The site addressed here, on a DUF302 domain-containing protein from Actinomycetota, mixes small nonpolar residues with acidic and basic side chains across helices and a connecting loop. An antibody Fv has to cover the nonpolar surface without burying those charges unpaired.

Target: MDIALVATTRGPFDEAVARTRKALGDQGFGVLTEIDIKTTLNAKLGGGAGDELGDYLILGACNPQFAQRALKALPQIGVLLPCNVVLRTGADEDGVVVVEAMNPKLMAEVTDEPALVDIAAEVGRRLQAALDSL

Starting Fv: VH: EVQLVQSGAEVKKPGASVKVSCKASGYNLTDYAMHWVRQAPGQGLEWIGYIVPAFGSTTYARKFQGRVTMTADTSTSTVYMELSSLRSEDTAVYYCARSTVENPYGFVYWGQGTLVTVSS VL: DVQVTQSPSSLSASVGDRVTITCRSSQSLNEEKAKGSLSWYLHKPGKAPQLLIYEASNLASGVPDRFSGSGSGTDFTLTISSLQPEDFATYYCQQVVSKTRTFGQGTKVEIK

Predicted starting complex, target first:
């Protein structure tokens, strides 16, 4: 239910991606990974499998200071890092891009590490600020 | 720098509710959980729970589950703790408290305390 | 629930004395987790509690070095090497397990 922070912004898709990268950067997040699901599915499965999904891009956002604090407190938390940000086209709306950031609340809720509570709160504030700027 | 300023003393009758406020300044309220701790006369410190204003999520000590409600108003940088169905043993000084990056398990910043007196 | 027991409940001492207070948890955490979860506070009537020691042995900012903390597992100790007039107060340990906090019942240090 609460797995993502959600925003919408206007296309074209490439321009929405550029604005999202800038918004994340303004909040202290670098993008470490990038996965183009549409292209990958087309290549791996053929038959237009990626085209059926539409544009779907995953950015791995990372703030080094928060990552260092989180990994120090709980090394296992790396399975939930970096913070993924999904961009995808809306199903029925031309020119609308949906942007969904991993909700850091999940890091605090699925772990028993109390130090992650405040880390998740600050990461959440910054991700929300990035999304609000779109 | 960081300051936690609480509402004033209250006198309540058994069965009533009390709502104590804690106004935070010197930091963004949504960056940290806010905890509540109390001390009844002649008793030790007792942890009540916390709220995470960024998420609106709460965690309460088992003893208070069902009687305590914590809320936050980010527009006024204020958290609230409401304790219902008051009893004489709820007479205590109530504190809000916050941790820091260096001390994530302990409380460095404390409010001045709010005396709540429950008497017939 | 975790129980945290301090010993003694009270003591009488003179300025200059060495004072030792112990804190015992009913739940054994691994040694590194237990140390990280243990804090000590000083509390005087009419004032907010003051953090003295964090993570079992680290002095909080502004705390004099006559205070020290040690211990691991389930047993922890706060030591005041030479008691000063301002040190007459009640002392609490606090342990964090999961996301809950538990205070010891307190140790009142009184002038002899």
């Amino acid at each position: 239910m609460d797995i993502a922070l959600v925003a919408t912004t206007r296309g074209p898709f490439d321009e929405a991606v550029a604005r999202t990268r800038k918004a994340l950067g303004d909040q202290g997040f670098g993008v470490l990974t990038e996965i183009d699901i549409k292209t990958t599915l087309n290549a791996k499965l053929g038959g237009g499998a990626g085209d059926e999904l539409g544009d779907y891009l995953i950015l791995g956002a990372c703030n080094p200071q928060f990552a260092q604090r989180a990994l120090k407190a709980l090394p296992q938390i790396g399975v939930l890092l970096p913070c993924n940000v999904v961009l995808r086209t809306g199903a029925d709306e031309d020119g609308v891009v949906v942007v969904e950031a991993m909700n850091p609340k999940l890091m605090a809720e699925v772990t028993d590490e109390p130090a992650l509570v405040d880390i998740a709160a600050e990461v959440g504030r910054r991700l929300q600020a990035a999304l609000d700027s779109l | 720098e960081v300051q936690l300023v609480q509402s004033g003393a209250e006198v309540k009758k058994p069965g009533a509710s009390v709502k104590v406020s804690c106004k935070a300044s010197g930091y963004n309220l949504t960056d940290y959980a806010m905890h509540w701790v109390r001390q009844a006369p002649g008793q030790g410190l007792e942890w009540i729970g916390y709220i995470v204003p960024a998420f609106g999520s709460t965690t309460y000590a088992r003893k208070f589950q069902g009687r305590v409600t914590m809320t936050a108003d980010t527009s006024t940088s204020t958290v609230y703790m409401e304790l219902s169905s008051l009893r004489s043993e709820d007479t205590a000084v109530y504190y809000c408290a916050r941790s820091t990056v260096e001390n994530p398990y302990g409380f460095v910043y404390w409010g001045q305390g709010t005396l709540v007196t429950v008497s017939s | 629930d975790v129980q945290v027991t301090q010993s003694p409940s009270s003591l009488s001492a003179s300025v200059g004395d060495r004072v030792t207070i112990t804190c015992r948890s009913s739940q054994s955490l691994n040694e590194e987790k237990a140390k990280g979860s243990l804090s000590w506070y000083l509390h005087k009537p009419g004032k907010a509690p003051q953090l003295l020691i964090y993570e079992a042995s680290n002095l909080a900012s502004g705390v004099p070095d006559r205070f020290s903390g040690s211990g691991s597992g389930t047993d922890f100790t706060l030591t005041i090497s030479s008691l000063q007039p301002e040190d007459f107060a009640t002392y609490y340990c606090q342990q964090v397990v999961s996301k809950t906090r538990t205070f010891g019942q307190g140790t009142k240090v009184e002038i002899k």

All structures and binding outcomes below are computed, and none is an experimental measurement. Numbering is sequential along each chain and follows no antibody scheme. Each variant is made from and compared with the template, the best design so far.

## Variant 1

Heavy-chain A33->H, in CDR-H1, gives a large predicted loss. The alanine backbone hydrogen-bonds to target D118, whereas the histidine variant cannot be placed reliably. A ring may be too bulky this close to the helix.

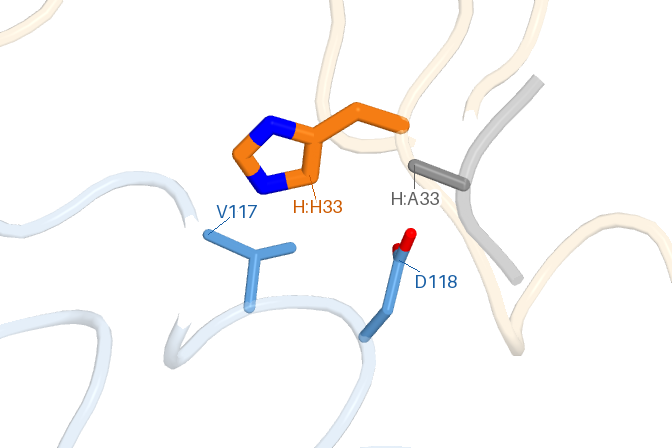
Heavy-chain A33->H beside target V117 and D118, with the old side chain gray, the new one orange and target residues blue. Throughout, dashed lines are the polar contacts of just the one model drawn; a bond that most other predictions lack is treated as absent in the text.

## Variant 2

With heavy-chain S99->G + light-chain K33->L, computed binding goes down sharply. The replacements remove a CDR-H3 hydrogen bond to target D118 and a CDR-L1 salt bridge to target E113. No dependable complex emerges, and their separate effects are unknown.

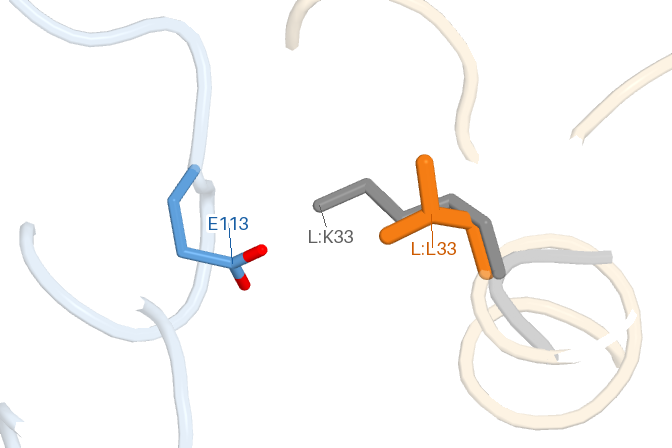
Light-chain K33->L near target E113, overlaid on the template's pose.

## Variant 3

Heavy-chain A54->V, in CDR-H2, improves predicted binding and is carried forward. Valine keeps alanine's contact with target A121 and also reaches R125, probably filling space along the helix. Heavy-chain T30 and F55 gain contacts with target R125 and G124 respectively, although heavy-chain S99 loses its hydrogen bond.

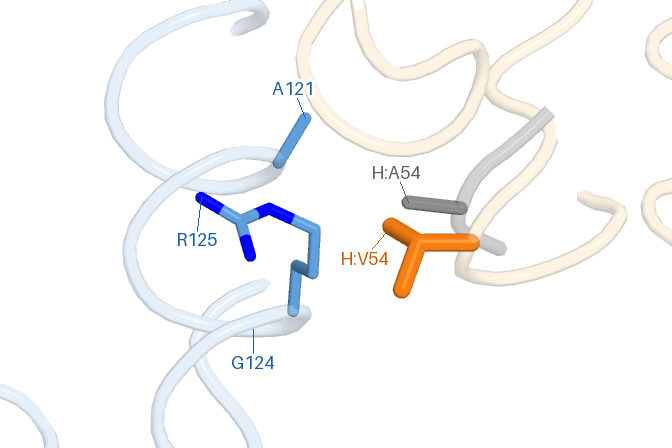
Heavy-chain A54->V with target A121, G124 and R125.

## Variant 4

Heavy-chain V101->Y, in CDR-H3, comes out far behind in the prediction. Both side chains rest against target R69. The heavy-chain S99 hydrogen bond returns, but heavy-chain Y105 stops packing against target E113, suggesting that the larger residue disturbs the loop.

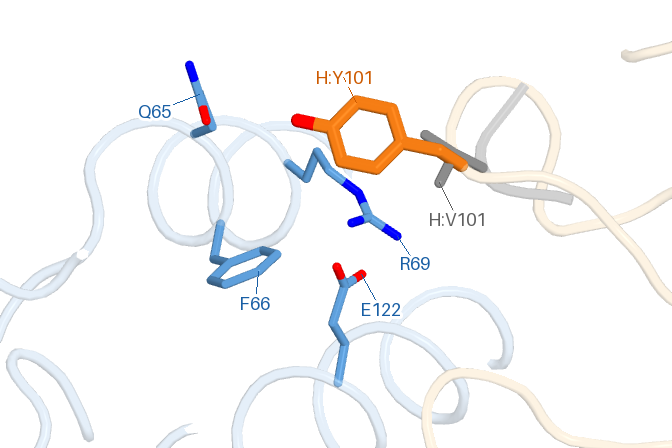
Heavy-chain V101->Y among target Q65, F66, R69 and E122.

## Variant 5

Heavy-chain F55->W leaves predicted binding essentially unchanged, so phenylalanine stays. Either CDR-H2 ring covers target P104, K105, A120 and A121. The larger indole adds no partner and gives up target G124, while heavy-chain T30 loses touch with target R125.

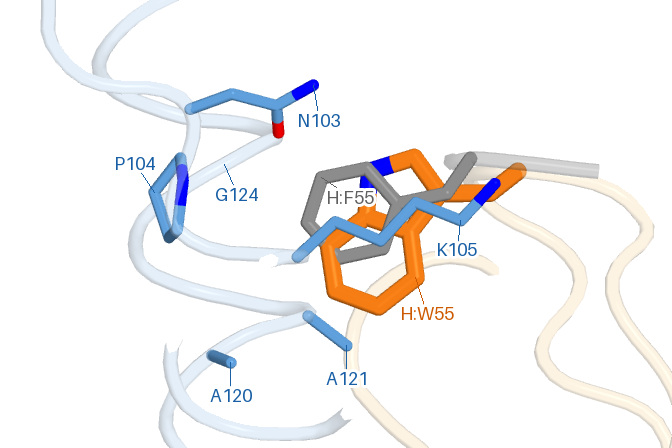
Heavy-chain F55->W with target P104, K105, A120, A121 and G124.

## Variant 6

Heavy-chain P104->G + Y105->G is far inferior by the score. In the template's CDR-H3, proline lies against target A115, and tyrosine covers target E113, P114 and A115 while hydrogen-bonding to E113. The variant's placement is uncertain, plausibly because paired glycines remove this surface and loosen the loop.

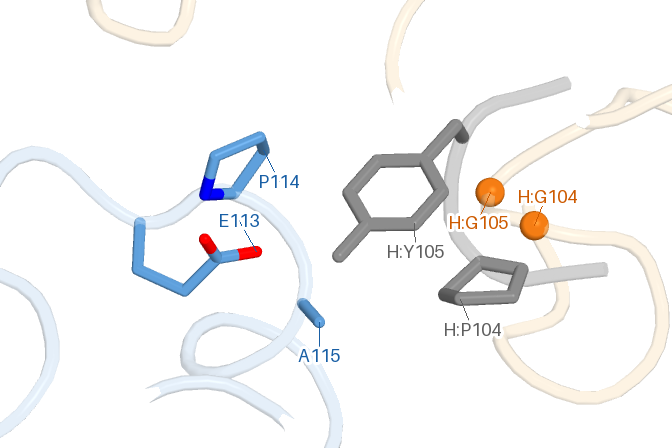
Heavy-chain P104->G + Y105->G near target E113, P114 and A115, overlaid on the template's pose.

## Variant 7

Heavy-chain T30->N + light-chain S98->T yields a predicted gain, and both enter the template. The CDR-H1 position still contacts target R125, and the CDR-L3 position still contacts target D112. A new salt bridge from heavy-chain D31 to target R126 may explain the gain, which cannot be assigned to either replacement alone.

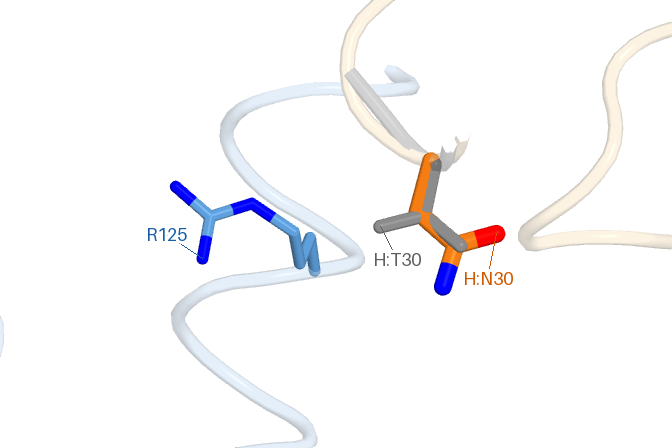
Heavy-chain T30->N beside target R125.

## Variant 8

Predicted binding is greatly reduced by heavy-chain V52->F + Y105->R. The CDR-H2 valine only grazes target V117 and A121, while the tyrosine spans target E113 to A115. The variant has no well-defined binding mode. Crowding by phenylalanine, loss of the tyrosine ring, or both could be responsible.

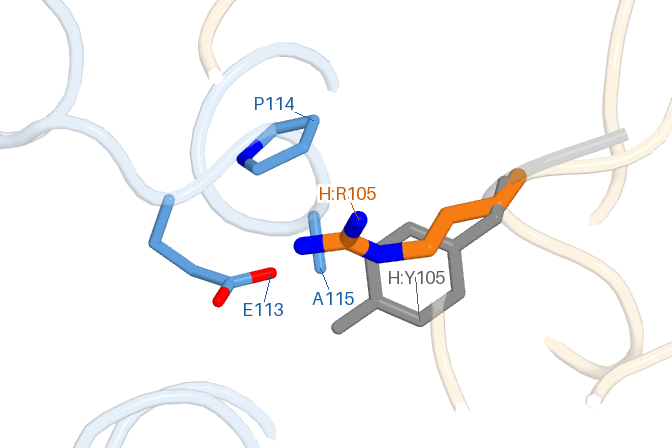
Heavy-chain Y105->R near target E113, P114 and A115, overlaid on the template's pose.

## Variant 9

Heavy-chain N28->E, in CDR-H1, is about level in the prediction and is not kept. Like asparagine, glutamate lies against target R125, but it forms no salt bridge despite the complementary charge.

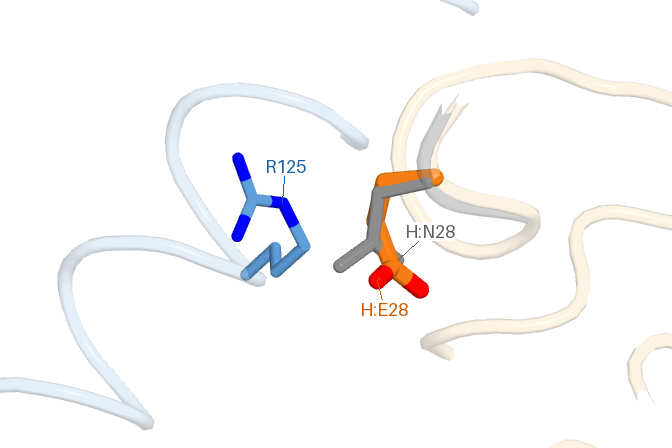
Heavy-chain N28->E beside target R125.

## Variant 10

Computed binding holds steady with heavy-chain N30->D, and asparagine remains. The two residues have similar shapes and both contact target R125, so the added charge appears to offer little.

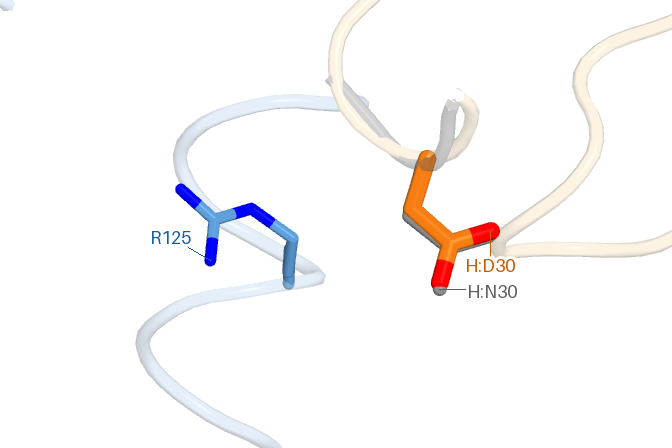
Heavy-chain N30->D beside target R125.

## Variant 11

Heavy-chain V101->F produces a predicted loss. Phenylalanine retains the contact with target R69, adds a backbone hydrogen bond to it and reaches target F66. However, heavy-chain D31 loses its salt bridge to target R126, and heavy-chain Y105 its packing against target E113. These costs apparently outweigh the local additions.

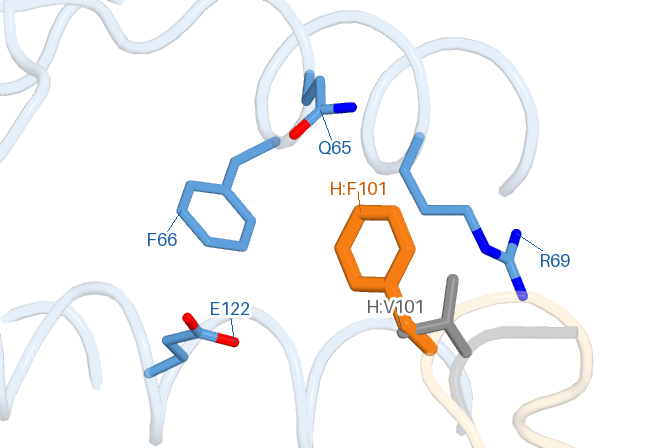
Heavy-chain V101->F among target Q65, F66, R69 and E122.

## Variant 12

Light-chain G36->R, in CDR-L1, comes out ahead in the prediction and joins the template. Glycine has no persistent target contact, whereas arginine hydrogen-bonds to the backbone of target K72 and A73. Its long side chain and multiple donors probably suit exposed carbonyls on that helix. Light-chain K99 also gains packing against target A108.

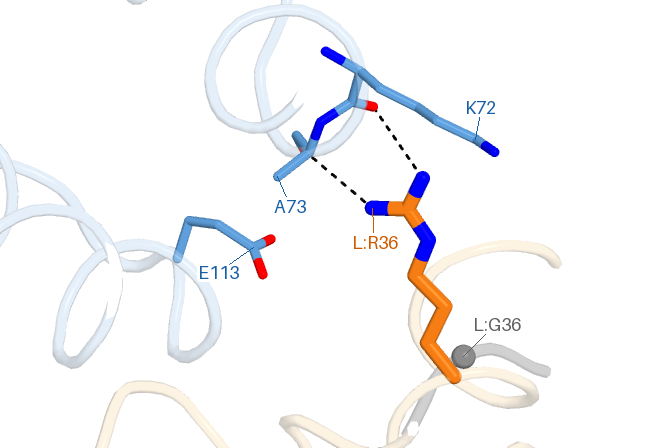
Light-chain G36->R with target K72, A73 and E113.

## Variant 13

Light-chain K33->H + R36->W sends computed binding down steeply. In this template the lysine already lacks a stable target contact, and neither new residue makes one. The arginine's hydrogen bonds disappear, as does light-chain K99 packing against target A108 and V117. Losing arginine is the likelier cause, though it is not isolated.

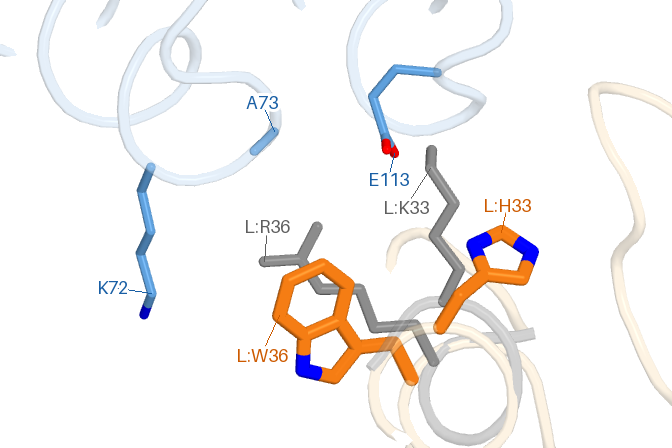
Light-chain K33->H + R36->W with target K72, A73 and E113.

## Variant 14

Heavy-chain N30->L + D31->Y is far inferior by the score. In the template both residues contact target R125, and the aspartate also touches target E122 and forms salt bridges with R125 and R126. The variant cannot be positioned with confidence, perhaps because these arginines lose their acidic partner.

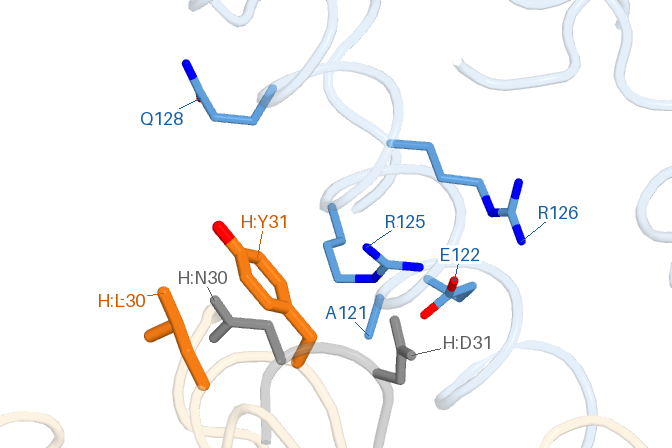
Heavy-chain N30->L + D31->Y near target E122, R125 and R126.

## Variant 15

A large predicted loss follows heavy-chain A33->D + V101->W. The original residues meet target D118 and R69 respectively, and no reliable new contacts can be assigned. Aspartate may repel D118, and tryptophan may share the difficulty of the other rings at heavy-chain position 101.

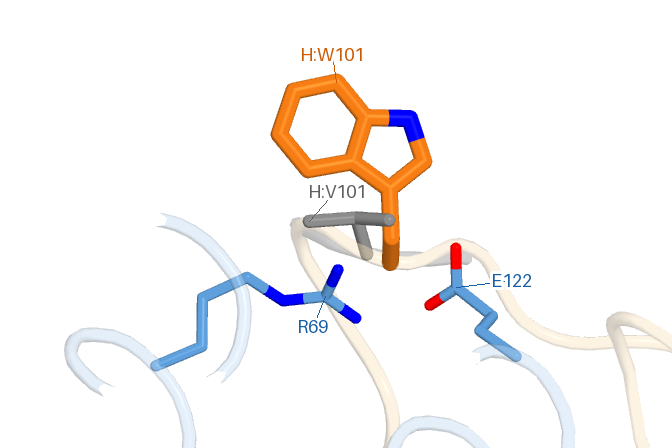
Heavy-chain V101->W near target R69 and E122, overlaid on the template's pose.

## Variant 16

Heavy-chain N28->E, now on the template carrying light-chain R36, again leaves predicted binding about unchanged. Contact with target R125 persists without a salt bridge, and asparagine is retained.

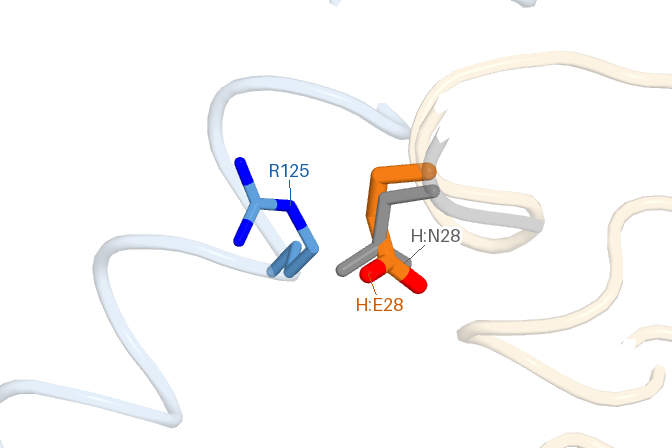
Heavy-chain N28->E next to target R125.

## Variant 17

Light-chain V96->N, in CDR-L3, roughly ties in the prediction and is not adopted. Valine sits against target P114, which asparagine only brushes. Light-chain K99 trades packing against target A108 for packing and a backbone-to-backbone hydrogen bond with target D112, possibly compensating.

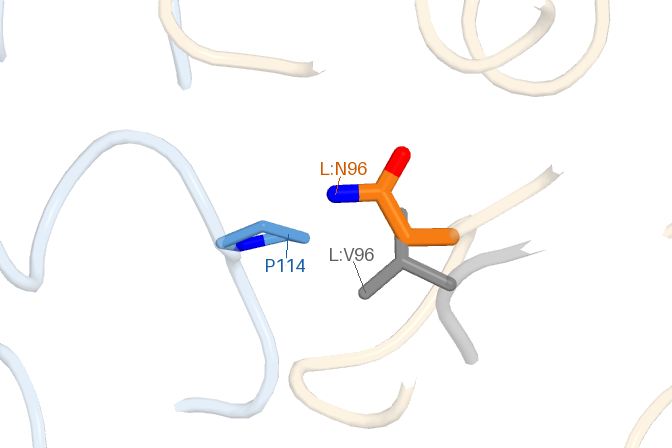
Light-chain V96->N beside target P114.

## The resulting interface

Variant 12 is the best design overall, with predicted binding far above that of the start. It carries heavy-chain T30->N + A54->V and light-chain G36->R + S98->T.

Final Fv: VH: EVQLVQSGAEVKKPGASVKVSCKASGYNLNDYAMHWVRQAPGQGLEWIGYIVPVFGSTTYARKFQGRVTMTADTSTSTVYMELSSLRSEDTAVYYCARSTVENPYGFVYWGQGTLVTVSS VL: DVQVTQSPSSLSASVGDRVTITCRSSQSLNEEKAKRSLSWYLHKPGKAPQLLIYEASNLASGVPDRFSGSGSGTDFTLTISSLQPEDFATYYCQQVVTKTRTFGQGTKVEIK

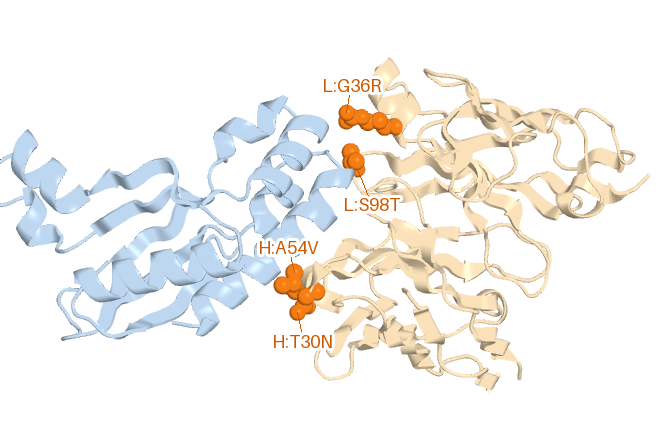
The final complex, with the target pale blue, the Fv pale orange and side chains that differ from the start as orange spheres.

The predictions favor closely fitted nonpolar side chains over the target's alanine- and proline-rich surface. Heavy-chain V54 and an aromatic residue at 55 cover the region around target A121, while heavy-chain P104 and Y105 cover target E113 to A115. A small residue at heavy-chain 33 appears to preserve the backbone approach to target D118, and compact valine is preferred at heavy-chain 101 beside target R69.

Charged side chains are favored where they have definite partners: heavy-chain D31 with target R125 and R126, light-chain R36 with the backbone of target K72 and A73, and, judging from contacts alone, light-chain K99 with the backbone of target A108 and T111. Heavy-chain N30 and light-chain T98 are supported as a pair.

Extra negative charge at heavy-chain 28 or 30 brings no predicted benefit, and light-chain 96 tolerates asparagine. The predictions argue against rings at heavy-chain 33 and 101 and, on the evidence of paired replacements, against giving up heavy-chain D31, heavy-chain Y105 or light-chain R36.